# Designing a minibinder for a nitrite reductase small subunit

How can a small helical protein hold a surface that mixes greasy side chains with charged and polar ones? Covering the first kind can be rewarding, but burying the second without a partner is costly. That is the problem at this site on the small subunit of assimilatory nitrite reductase (NAD(P)H), from an unclassified Candidatus Hydrogenedentes organism.

Target sequence, possibly a single domain: MQGKMIKAAKVSDFENRCVRSVRILGRHVAIIKNPDGSFRAMEGGCKHQNADLTTGKVSNGIVTCSWHGWQYDIESGACVQGGSASLRPYACRVEGDDILISLQPVDPDASSSSFVPFE

Starting binder, 70 residues: SNKEMLKQEIEVLRELYREYRAKGTFSKDNLVLMKEITHYLARSKDLSERDLREVRMYQRVAEEWERRNQ

The predicted pose of the binder on its target:
């Protein structure tokens, strides 16, 4: 298995929800079930001071950090208000009922080139 | 669960150590990852004393390698 990955959650855990937060090496990681049933993972800690973004309010696909109001596009990870640093993706793969996630965020340019631009 | 996550994090350290022993070196990425994992786990309140000793051994290996190869 290239790259180090761990079992972070179960597919069956998302029958009644589309977002879960886990801790990997003490970092907040958000696991998201897309409408098509596929999974992805991204940094779940605010780039300002590492607040858990899953406790923030979501409106129109934008999460607002509960501490100082930095805002992020949930689809792209882009910081749309506050700073310029984006939430990076984690590598995410499903094997049976297991959701596997890398231990470190991935470089969007190296593994994913399709970040949606801001408006 | 937290216990299951901690076990997996320790198993990653074991994998990194095996790679180090097999290749005689740390890649930059593996060294960064080993240092991050050992730093986090060495502060854990949830690991047994035996596991903490194993984690600290890996920490020393990574730190000694870094000092020799900086």

Nothing here is measured: every structure and every effect on binding is a prediction.

The target offers I6, K7, I24 and R27 on strands, and K4, L25, G26, L103 and Q104 on loops. The binder meets them with M5, Q8, E9, V12, L16 and E19 on helix 1, and L33, E36, I37 and Y40 on helix 2. Each mutant adds one mutation to the running best, at first the starting binder, and is compared with it.

## 1. V12T

How does V12T affect predicted binding? Very negatively. The binder's V12, on helix 1, rests against target K4 and L103, whereas the mutant cannot be placed reliably. Threonine has nearly the same shape but trades a methyl for a hydroxyl, which suggests that this spot needs a nonpolar group.

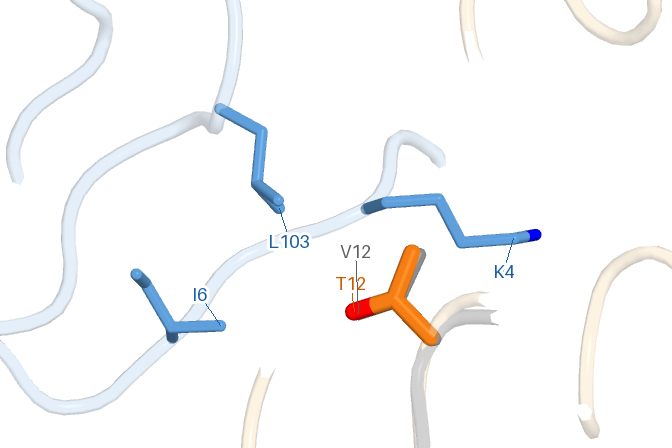
V12T overlaid on the earlier pose near target K4, I6 and L103, with the old side chain gray, the new one orange and target residues blue. Throughout, dashed lines are the polar contacts of just the one model drawn; a bond that most other predictions lack is treated as absent in the text.

## 2. E15Q

Is E15Q a neutral change for predicted binding? No, it is highly detrimental. E15, on helix 1, only grazes target K4, and with glutamine the binder's placement becomes uncertain. The mutation removes a negative charge, but so faint a contact does not explain so large a loss.

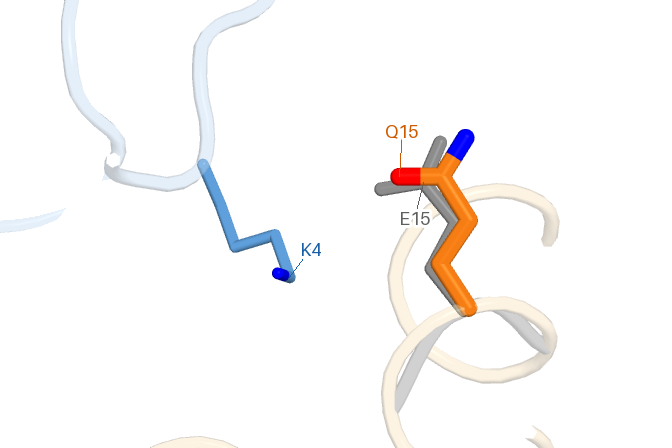
E15Q overlaid on the earlier pose, beside target K4.

## 3. V32S

Does V32S favour or disfavour the modelled complex? It favours it. V32, on helix 2, hardly reaches target Q104, while serine forms a hydrogen bond to it. A small hydroxyl seems to suit this polar neighbour better than valine's methyl groups do. The mutant becomes the running best.

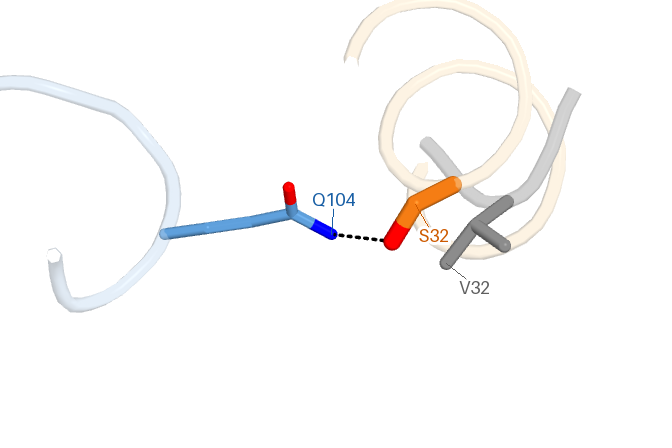
V32S beside target Q104.

## 4. Y40H

What does Y40H do to predicted affinity? Nothing discernible. Y40, on helix 2, lies across target L25 and G26, and histidine keeps only the L25 contact. A smaller, flat ring appears adequate, but with no gain, tyrosine stays.

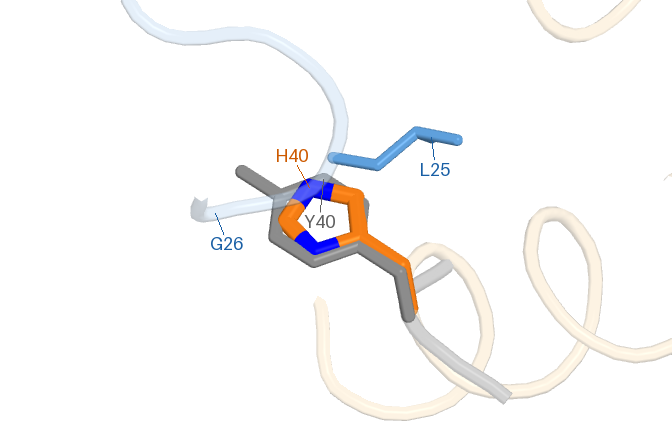
Y40H with target L25 and G26.

## 5. A42L

Does the A42L mutant show higher predicted affinity than the running best? No, the two are comparable. Neither residue makes lasting contact with the target from this helix 2 position, and both suit a helix, so the extra bulk probably has nothing to do. A42 stays.

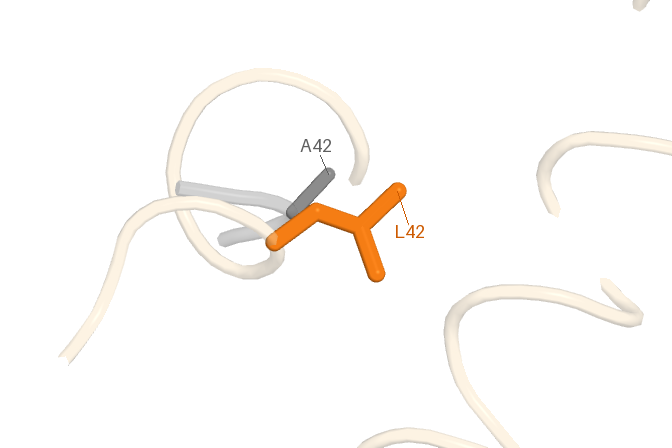
A42L, with no target residue close enough to draw.

## 6. Y40L

With Y40L, would the binder be expected to hold on more firmly? No, far less firmly. Leucine still touches target L25 and G26, but contacts shift along helix 1. Binder Q8 loses target I6, and L16 and E19 lose target K4, while M5 picks up I24 and E15 forms a salt bridge with K4. Since histidine is tolerated and leucine is not, a flat ring at position 40 may help seat the whole binder.

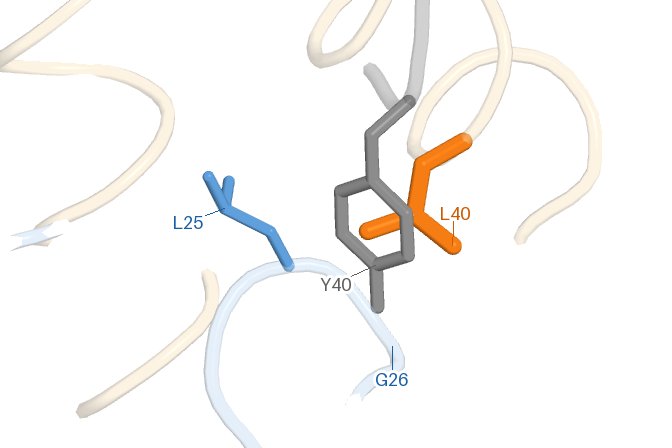
Y40L with target L25 and G26.

## 7. D29F

How does predicted binding respond to D29F? Very badly. D29, on helix 2, has no persistent target contact, yet the mutant settles into no dependable position. Phenylalanine replaces a small charged group with a large nonpolar ring, but the contacts leave the cause unexplained.

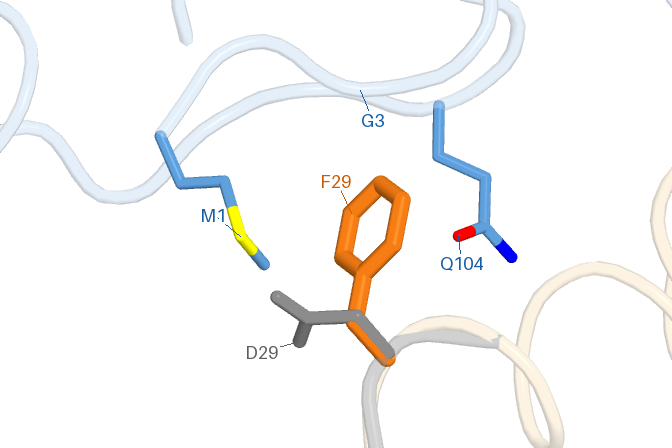
D29F overlaid on the earlier pose, near target M1, G3 and Q104.

## 8. A42P

Is A42P neutral as far as computed binding goes? No, it is detrimental. Neither residue engages the target, so the likely cause lies within the binder. Proline lacks the backbone NH that a helix uses for hydrogen bonding, and it may distort helix 2 where alanine and leucine fit comfortably.

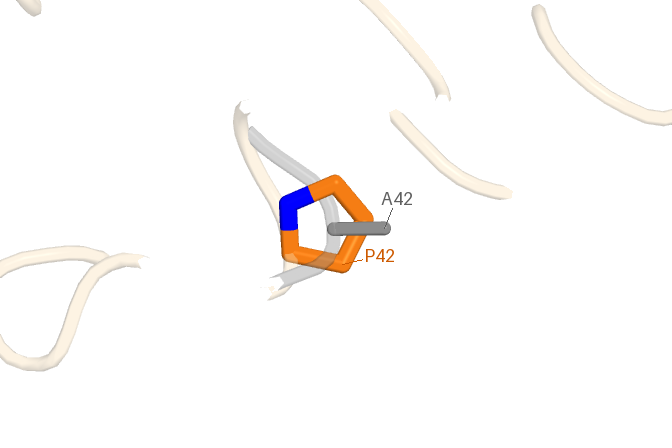
A42P, with no target residue within drawing range.

## 9. S32N

Is complex formation predicted to be helped or hindered by S32N? Neither, really. Serine's hydrogen bond to target Q104 gives way to a glancing contact, while binder E36 gains packing against Q104. That gain may compensate, or a small polar residue may matter more here than the particular bond. S32 stays.

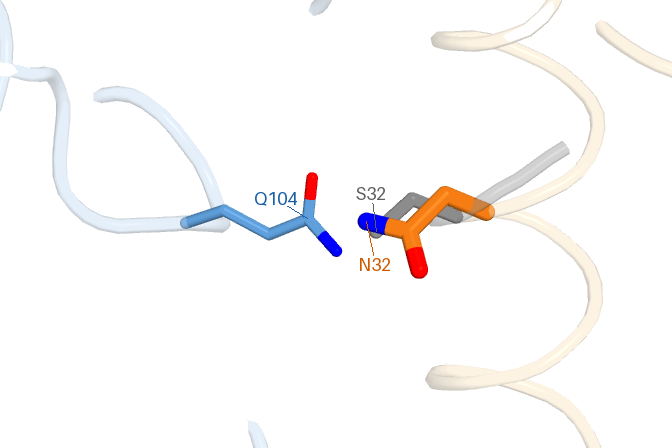
S32N beside target Q104.

## 10. I37R

What is the effect of I37R on expected affinity? Affinity falls sharply. In the running best, I37 on helix 2 nestles against target L25 and L103; with arginine, no trustworthy arrangement emerges. Two leucines offer a charge no partner, so this position probably needs to remain hydrophobic.

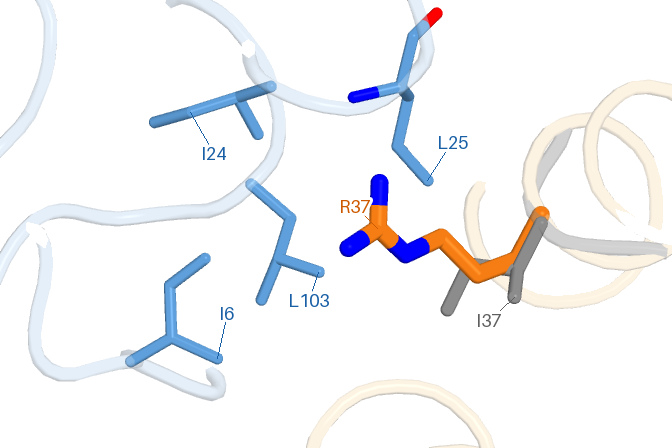
I37R overlaid on the earlier pose, among target I6, I24, L25 and L103.

## 11. E19L

Is predicted affinity enhanced in the E19L mutant? No, it is greatly diminished. E19, on helix 1, forms a salt bridge with target K4, whereas leucine merely brushes target F118. Binder L16 also loses K4, and M5 gains a contact with target A8. The charge pair may help keep this helix in place.

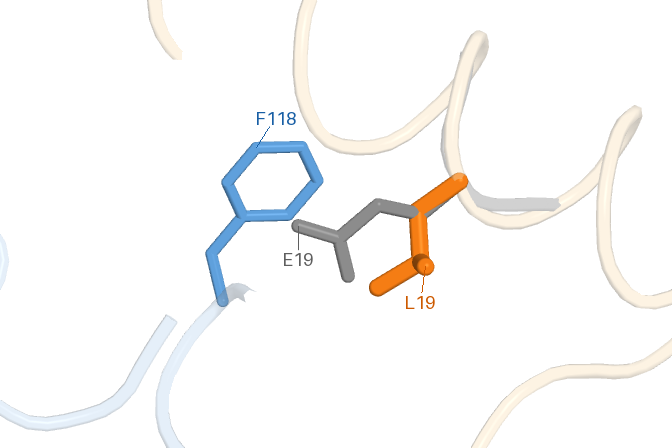
E19L near target F118, with the old binder overlaid on the new pose.

## 12. E9Y

Would E9Y give a firmer hold in the model? Yes, a firmer one. E9, on helix 1, touches target L25 and hydrogen-bonds to its backbone. Tyrosine preserves both interactions and also reaches target I6 and L103. Its ring plausibly covers the hydrophobic patch better than glutamate can, while its hydroxyl can still serve a polar partner. This mutant, carrying V32S and E9Y, becomes the running best.

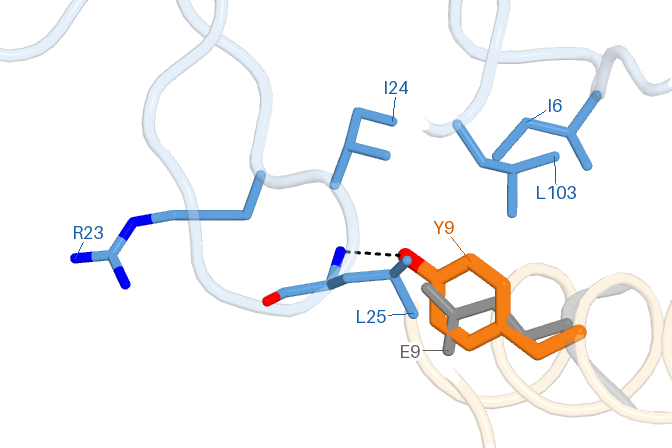
E9Y among target I6, R23, I24, L25 and L103.

## 13. Q8N

How is computed binding affected by Q8N? It suffers greatly. Q8, on helix 1, lies against target I6 and K7 and hydrogen-bonds to the K7 backbone. Asparagine retains only I6, and a new contact between binder L33 and target L103 does not make up the loss. The same amide, one methylene shorter, apparently cannot reach the strand's backbone.

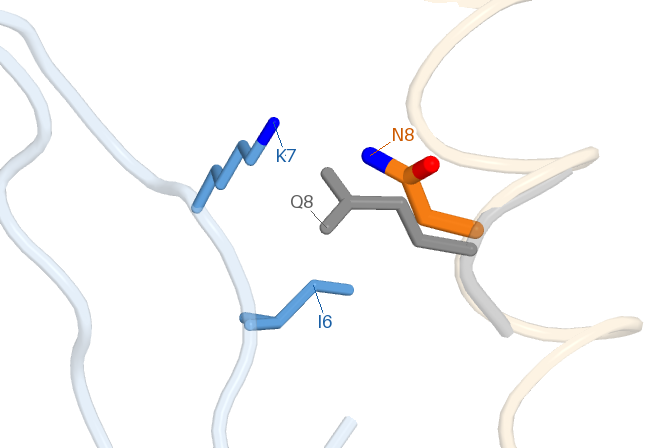
Q8N with target I6 and K7.

## 14. D29R

Does D29R leave predicted binding unchanged? Yes, it is essentially neutral. In the current running best, D29 skims target M1 and Q104, and arginine adds only faint contacts with Q2 and G3. Recalling D29F, tested on an earlier design, we might infer that polarity matters more here than the sign of the charge. D29 stays.

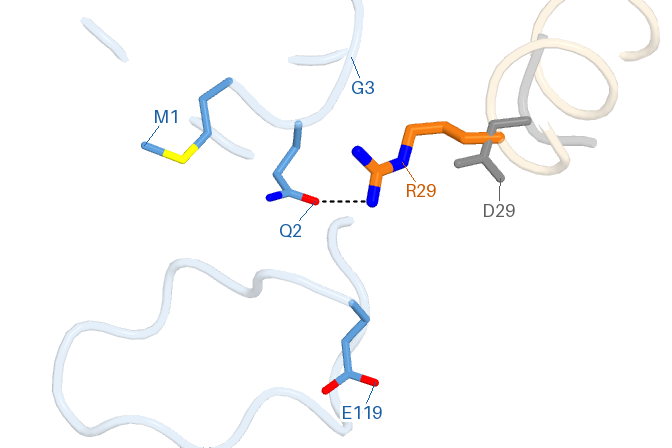
D29R near target M1, Q2, G3 and E119.

## 15. K23A

Is the modelled complex favoured or disfavoured by K23A? Neither; it is about as favourable as before. The binder's K23, on helix 1, makes no regular contact with the target, nor does alanine. Trimming it presumably costs the interface nothing, but with no benefit either, the lysine stays.

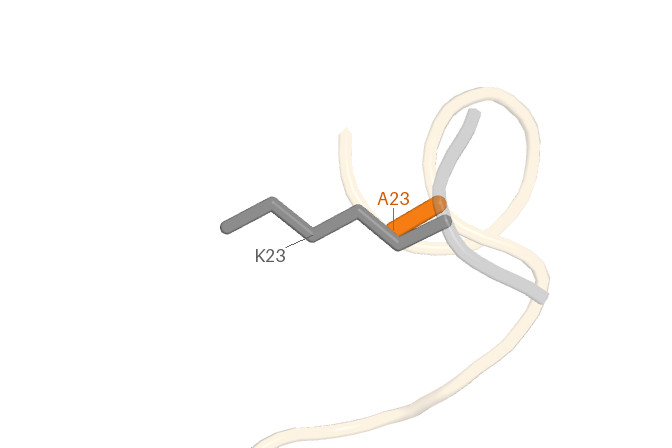
K23A, with no target residue near enough to show.

## 16. E15K

What happens to predicted affinity with E15K? There is no clear change. Where glutamate grazes target K4, lysine presses against it, bringing two positive charges together, and binder L33 gains target L103. The added packing may offset the repulsion. A negative charge is evidently not essential in this design, so lost charge attraction is a poor explanation for the earlier E15Q result. E15 stays.

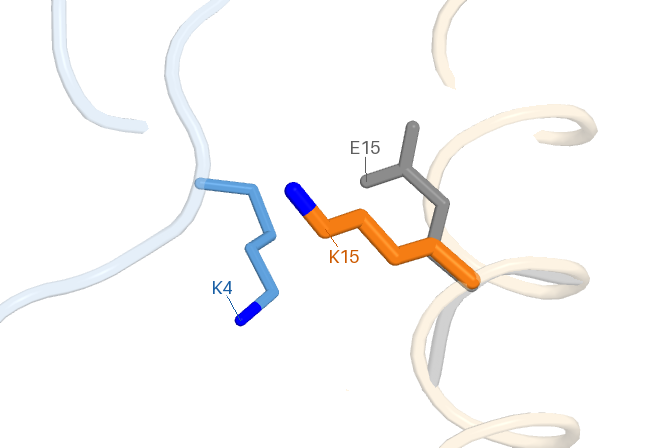
E15K beside target K4.

## 17. K3L

Does K3L raise predicted affinity above that of the running best? No, it remains similar. The binder's K3, early in helix 1, stays clear of the target, and so does leucine. A hydrophobic group is unlikely to help with nothing to cover, and the mutation is not kept.

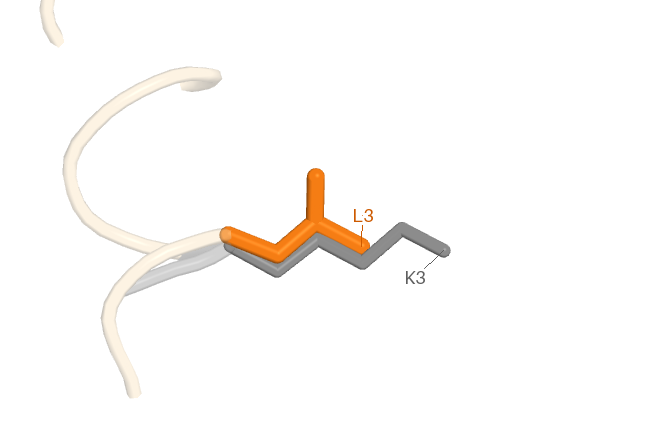
K3L, with no target residue close enough to appear.

## The resulting design

The best design overall carries V32S and E9Y. It is predicted to bind far better than the starting binder, with a confidently modelled interface.

Final sequence: SNKEMLKQYIEVLRELYREYRAKGTFSKDNLSLMKEITHYLARSKDLSERDLREVRMYQRVAEEWERRNQ

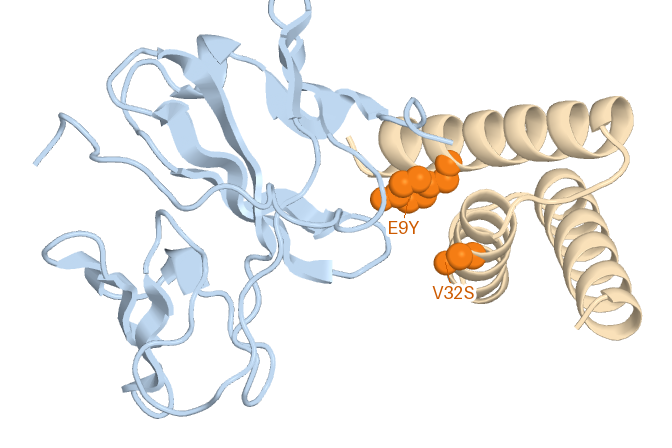
The whole final complex, with the target pale blue, the binder pale orange and the side chains that differ from the start as orange spheres.

## What does this target want from a binder?

The predictions favour hydrophobic cover over target I6, L25 and L103, edged with polar groups that reach their partners. On helix 1, that means tyrosine at position 9, combining packing with a hydrogen bond to the L25 backbone, glutamine at 8, long enough to reach the K7 backbone, and nonpolar valine at 12. On helix 2, they favour hydrophobic isoleucine at 37, a flat ring at 40 and a small polar residue at 32, beside target Q104.

Binder M5, L16 and L33 add packing, and E36 pairs with target R27 and Q104, though none of these is tested by mutation. Glutamate at 19 is worth retaining over leucine, although its salt bridge with target K4 is not among the final design's contacts.

The predictions argue against a hydroxyl at 12, a charge at 37, a shorter amide at 8, leucine at 40 and proline at 42, and, for less clear reasons, glutamine at 15 and phenylalanine at 29. Helix-friendly replacements at 3, 23 and 42, away from the target, make little predicted difference.